How does a protein grip a surface that is part exposed strand and part helix, with greasy side chains lying among charged ones? Every polar group it covers gives up water and needs something in return. That is the problem posed by our site on the putative toxin RelG from Desulfobacteraceae, and our binder is a nanobody.

Here is the target: MYRVSFTPVAAEMFHSLHPDIRKEIKAATKELYNNPWLGKHLEDCLASFYSLRVKRYRIIYKVDNEKRIVVVCAIGHRRDVYDVASELL

And here is the starting nanobody: QVQLVESGGGLVQPGGSLRLSCAASGITGLVVAMGWYRQAPGKQRELVARSALDLGIDYADSVKGRFTISRDNDKSTVYLQMNSLKPEDTAVYYCNIETYDRRTRRVSESWGQGTQVTVSS

Co-folded model of the target and the binder:
């Protein structure tokens, strides 16, 4: 299937989350092993990213389909995470 | 350039144990995952064990409870402890490292040359 990895930025953001939501984020992230297309493909300047919803939080990731690798680039509250994602461009 | 050297393979009787080592050198990015894969004759390469930063360890169902992946923090070495070996575990075992390059923002992978494990009476 696919392999999934966190970037250093995503890992830092993940560890700053409340423990309850961290469990949910980790579980949702592991779903990407089987289906990397679960998230919504973003538009415009963020078109290289996908966004997977977990309650009010989002997992921002890229898919390298040739290598079957999913790279999680940012994780955070929907209010903030897209600004972080744009800074990663 | 990343270089991976596996060692510790060999011939062992059923029920025996082996410990594989993978020594990495030339790493220039952040290691985000390390793992072991295997390929038996006539079969496709399959995951055995993979340790990913913050996502934990995944084992193939066929090796759970018998194999353990671990890492030596001081030596950039990953290990695979294989206990209760079965003939079905006979394969070439490959080390894999995934590294993140902050400049390109991409994950790359590197493979070792493989080490043969043969479980036969």

Nothing here has been tested at the bench: the structures and all effects on binding are a model's predictions. Each step mutates the working design, meaning the best one so far. Mutations are always in the binder, and residues are numbered sequentially along each chain, without an antibody numbering scheme.

## Step 1: Position 109

Think of E to I at position 109 as a predicted downgrade to binding. This CDR3 glutamate forms a salt bridge with target R3. Isoleucine cannot, and the model no longer places the binder with confidence. The missing charge is the likely cause, and we keep the starting design.

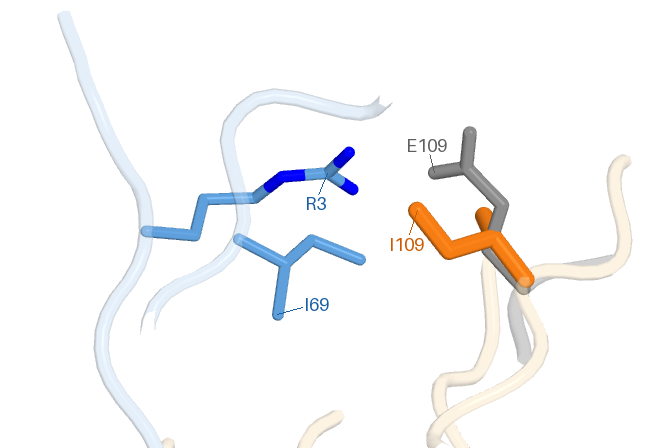
E to I at position 109, overlaid on the earlier pose, with the old side chain gray, the new one orange, and target R3 and I69 blue. Throughout, dashed lines are the polar contacts of just the one model drawn; a bond that most other predictions lack is treated as absent in the text.

## Step 2: Position 50

Computationally, the binder carrying R to S at position 50 binds far less favorably than the working design. In CDR2, R50 lies against target R3 and hydrogen-bonds to target S5 and the backbone of V4. Serine is probably too short to reach that strand, and no reliable pose emerges. The arginine stays.

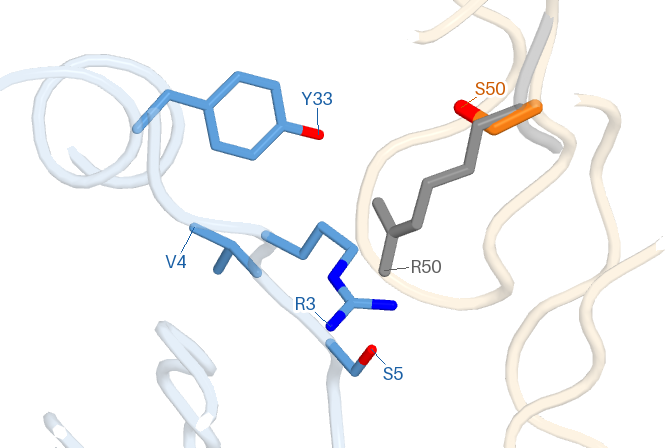
R to S at position 50, overlaid on the earlier pose beside target R3, V4, S5 and Y33.

## Step 3: Positions 33, 55, 98 and 100

Now take A to D at position 33, L to I at 55, E to Q at 98 and Y to F at 100. The predicted direction for binding is steeply downward.

Beforehand, A33 grazes target S5, L55 rests on target V4, F6 and T29, E98 pairs with target R3, and Y100 covers target T7 and P8. With no trustworthy placement afterward, we cannot apportion the blame, and none is kept.

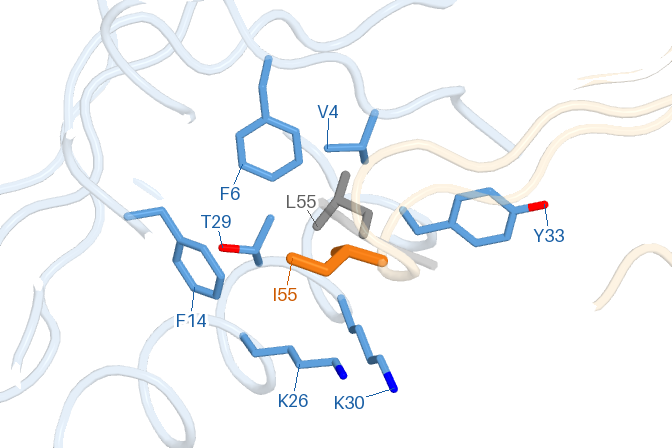
L to I at position 55, near target V4, F6, T29 and K30.

## Step 4: Position 105

Think of R to N at position 105 as neutral for predicted binding. The CDR3 arginine hydrogen-bonds to the backbone of target L88 and L89, whereas asparagine only brushes L88. Elsewhere, binder D54 gains contact with target A11, and binder L55 loses its backbone hydrogen bond to target K30. The hold on the target's tail seems dispensable, but the working design stands.

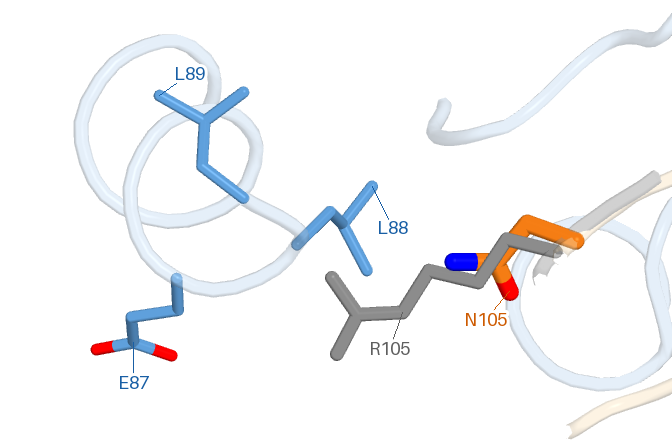
R to N at position 105, beside target E87, L88 and L89.

## Step 5: Positions 32, 55, 98 and 105

Here we combine V to I at position 32, L to W at 55, E to L at 98 and R to H at 105. Computationally, this binder compares unfavorably with the working design.

The original residues meet the target's R3 to F6 strand and its tail, while the variant's pose is uncertain. Tryptophan may crowd target V4 and F6, but nothing isolates that effect. We drop the set.

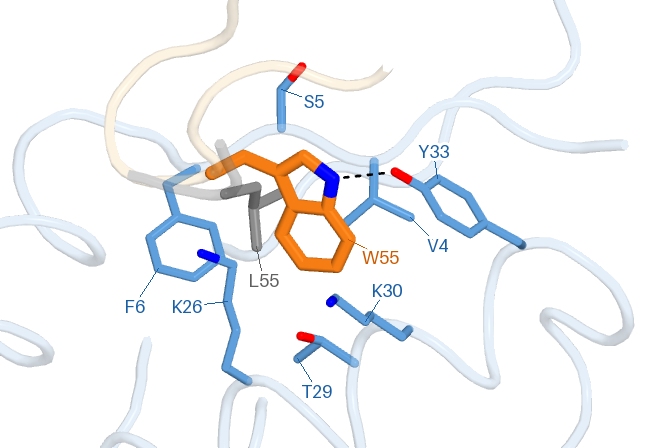
L to W at position 55, with target V4, F6, K26 and K30.

## Step 6: Positions 50, 55, 96 and 105

Next come R to K at position 50, L to A at 55, N to K at 96 and R to E at 105. In summary, predicted binding heads sharply down.

Lysine lacks the branched hydrogen-bonding head that R50 offers the target strand, and alanine removes most of the side chain lying on target V4 and F6. Position 96 becomes positive near target R3, and position 105 reverses its charge. Any of these could explain why no convincing complex appears, and all are discarded.

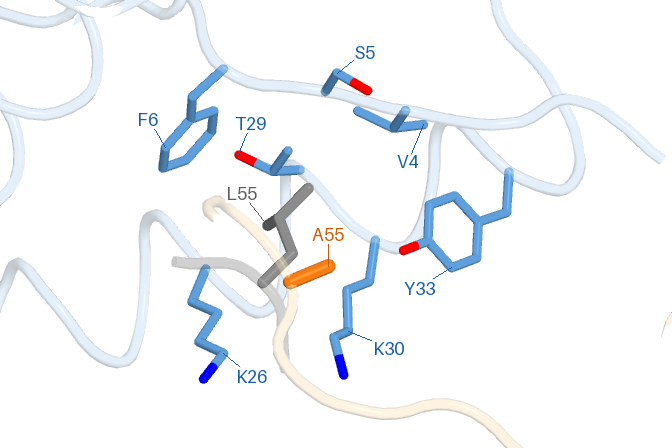
L to A at position 55, overlaid on the earlier pose near target V4, F6 and T29.

## Step 7: Position 109

Think of E to Q at position 109 as a large downgrade to modelled binding. Glutamine keeps roughly the shape of glutamate but cannot form the salt bridge to target R3, and the binder has no dependable pose. That points to the charge itself, so we keep E109.

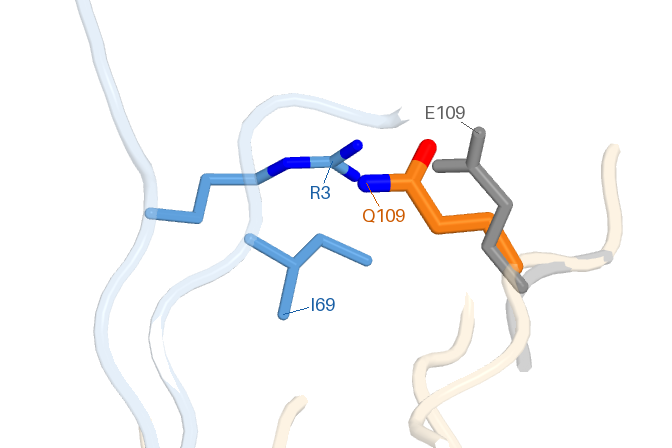
E to Q at position 109, overlaid on the earlier pose beside target R3 and I69.

## Step 8: Positions 54, 102, 105 and 107

This binder carries D to H at position 54, R to M at 102, R to K at 105 and V to W at 107. Its computed binding is far weaker than the working design's.

Originally, D54 hydrogen-bonds to target H15, R102 skims target P8, R105 holds the target's tail, and V107 sits on target I69 and V71. The new placement is too uncertain to reveal a culprit, and we move on without these mutations.

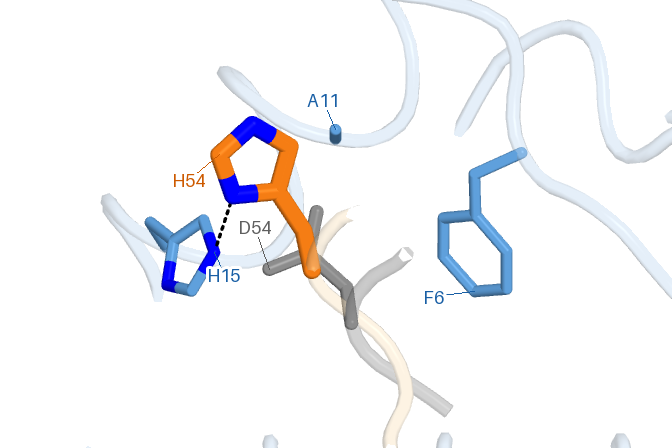
D to H at position 54, with target F6, A11 and H15.

## Step 9: Position 109

For E to V at position 109, the predicted direction is strongly downward. Again the salt bridge to target R3 is forfeited, and the model cannot settle on a pose. Isoleucine, glutamine and valine all lack the negative charge, the likeliest common cause, though the contacts don't explain why isoleucine costs less. E109 remains.

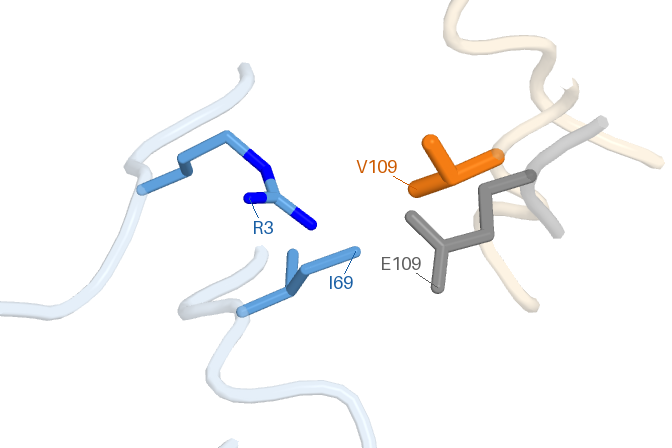
E to V at position 109, next to target R3 and I69.

## Step 10: Position 102

Think of R to Y at position 102 as a predicted upgrade to binding. Where this CDR3 arginine hardly reaches target P8, tyrosine settles against it. Aromatic rings stack well on proline, which plausibly explains the gain. Y102 enters the working design.

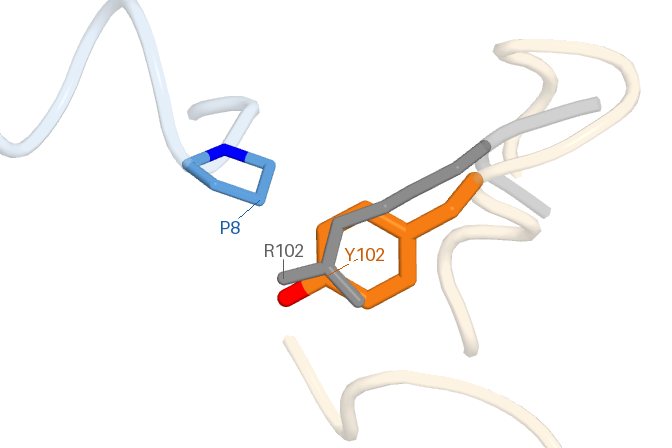
R to Y at position 102, beside target P8.

## Step 11: Positions 30, 55, 56 and 58

Now we combine L to D at position 30, L to I at 55, G to L at 56 and D to E at 58. Computationally, this binder compares favorably with the working design.

The pose shifts. Residue 55 moves from target V4, F6 and T29 to F6, A11 and F14, and its backbone hydrogen bond switches from target K30 to K26. Where glycine had no lasting contact, L56 nestles among target V4, F6, K26 and K30. Residue 58 gives up its salt bridge to target K30 but keeps its hydrogen bond to target Y33 and now leans on that residue. In CDR1, residue 30 still touches target P8.

Elsewhere, binder L53 replaces D54 against target F6, binder Y100 leaves target P8 and meets V71, and binder R105 ends up near target K62. Fuller hydrophobic coverage around F6 may drive the gain, but no single mutation can claim it. All four go forward.

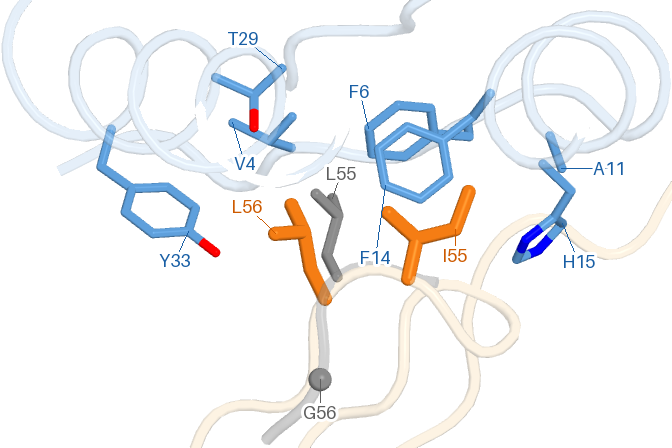
L to I at position 55 and G to L at position 56, with target V4, F6, A11 and F14.

## Step 12: Position 54

With D to L at position 54, predicted binding goes down. Aspartate hydrogen-bonds to target H15, while leucine finds no consistent partner, although binder L53 gains contact with target P8 and A11. This spot may simply suit a small polar residue better, and we retain D54.

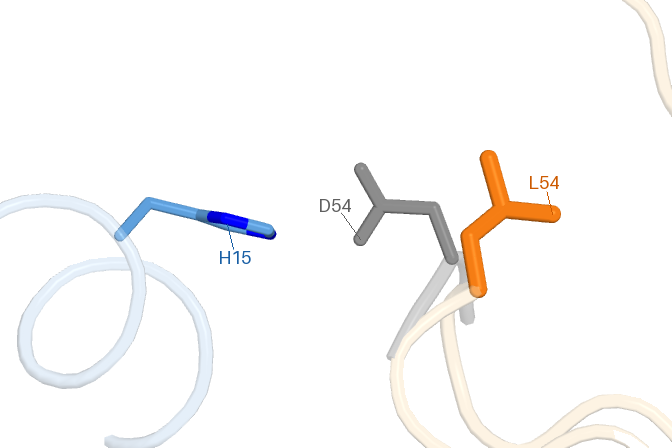
D to L at position 54, near target H15.

## Step 13: Position 30

Think of D to N at position 30 as a neutral mutation for modelled binding. Acid and amide both rest against target P8, suggesting that the charge matters little here. The working design keeps D30.

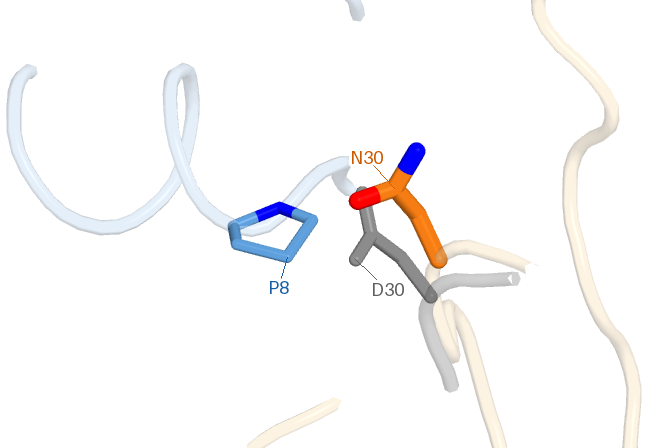
D to N at position 30, beside target P8.

## Step 14: Position 105

Computationally, the binder carrying R to N at position 105 binds more favorably than the working design. In the shifted pose, arginine sits close to target K62, positive beside positive. Asparagine removes that likely repulsion, lies against the lysine and hydrogen-bonds to it.

The binder's framework Y37 also gains a hydrogen bond to target R3, and its L53 reaches target P8 and A11. Binder D54 loses its bond to target H15, so that bond alone may not explain step 12. We adopt N105. Notice that the same mutation is neutral in step 4, where it has different neighbors.

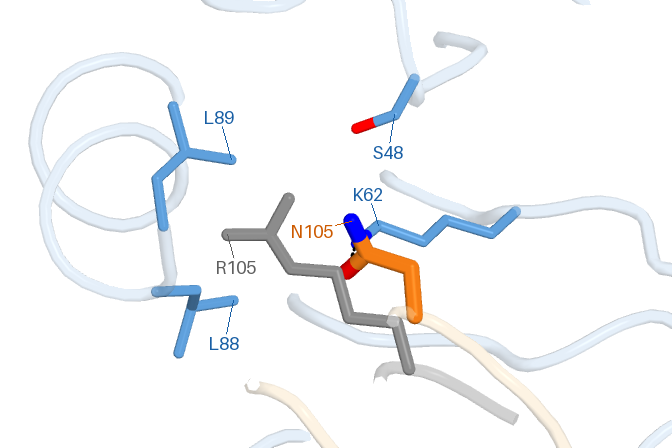
R to N at position 105, with target S48, K62, L88 and L89.

## Step 15: Position 56

The summary for L to V at position 56 is a fall in predicted binding. Leucine spans target V4, F6, K26 and K30, but valine reaches only F6. A new contact from binder A52 to target F6 apparently cannot make up for the shorter side chain. L56 stays.

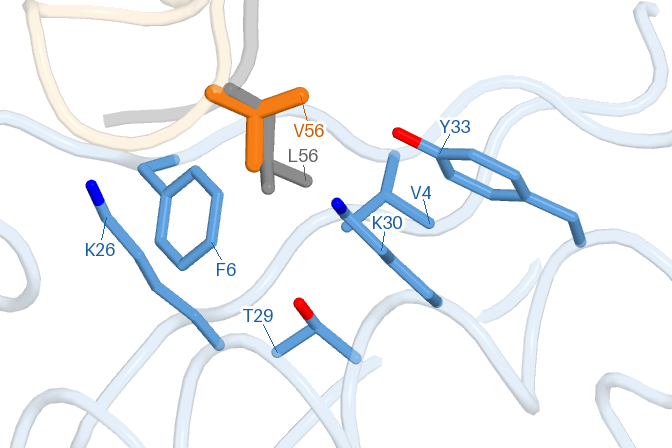
L to V at position 56, among target V4, F6, K26 and K30.

## Step 16: Position 98

Think of E to L at position 98 as leaving predicted binding about level. Glutamate's salt bridge to target R3 and hydrogen bond to target S5 give way to hydrophobic contact with target I69. Binder Y37 and R50 lose their respective hydrogen bonds to R3 and S5, while binder E58 regains one to target Y33. The gains may offset the losses, especially with binder E109 still paired to R3. We keep E98.

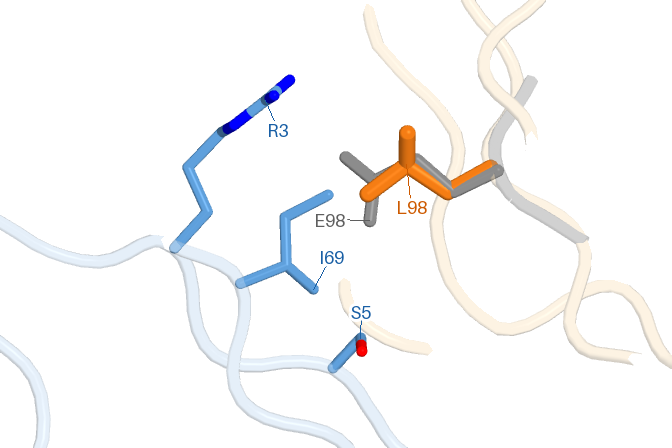
E to L at position 98, with target R3, S5 and I69.

## Step 17: Position 29

Computationally, the binder carrying G to S at position 29 binds comparably to the working design. Neither residue engages the target consistently, which probably explains the indifference. Elsewhere, binder E58 bonds to target Y33 and binder V107 touches target D64, while binder Y37 loses its bond to target R3. The glycine is retained.

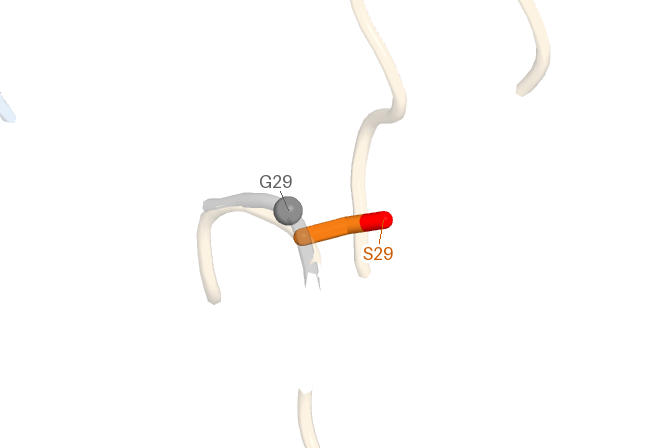
G to S at position 29, with no target residue near enough to draw.

## Step 18: Position 56

For L to R at position 56, the predicted direction is steeply downward. Arginine hydrogen-bonds to target T29, Y33 and the backbone of K26, but abandons leucine's snug fit among V4, F6, K26 and K30. Binder V32 also loses its backbone-to-backbone hydrogen bond with target F6. The new bonds, including others from binder D54 and E58, apparently cannot repay those losses or the cost of a positive charge near lysines. We keep L56.

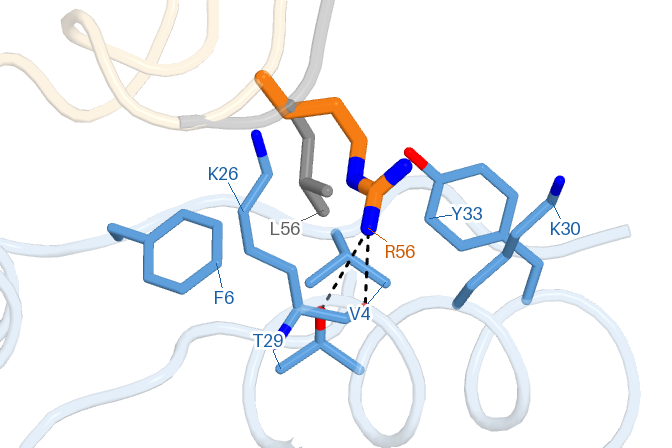
L to R at position 56, among target V4, F6, K26, T29, K30 and Y33.

## The design and its interface

The best design overall comes from step 14, and its predicted binding is far better than that of the starting nanobody. It carries L to D at position 30, L to I at 55, G to L at 56, D to E at 58, R to Y at 102 and R to N at 105.

Here is its sequence: QVQLVESGGGLVQPGGSLRLSCAASGITGDVVAMGWYRQAPGKQRELVARSALDILIEYADSVKGRFTISRDNDKSTVYLQMNSLKPEDTAVYYCNIETYDYRTNRVSESWGQGTQVTVSS

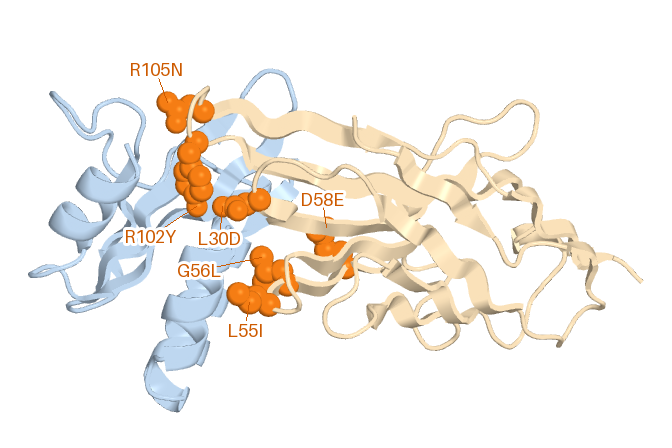
The whole final complex, with the target pale blue, the binder pale orange, and side chains that differ from the start as orange spheres.

So what does this target want? Along its strand, the predictions favor polar partners: a negative charge at binder position 109 for target R3, and a long arginine at 50 to reach target V4 and S5. Binder V32 adds backbone pairing with target F6. Around that phenylalanine, they favor an aliphatic cluster of binder L53, I55 and L56, with leucine's full reach at 56.

In CDR3, they favor an aromatic ring at 102 near target T7 and P8, and a neutral hydrogen-bond acceptor at 105 facing target K62. Binder positions 29, 30 and 98 tolerate the single mutations tried there.

What the predictions advise against is neutralizing 109, shortening 50 or 56, swapping the aspartate at 54 for a greasy residue, and bringing positive charge up to the target's lysines from 56 or 105.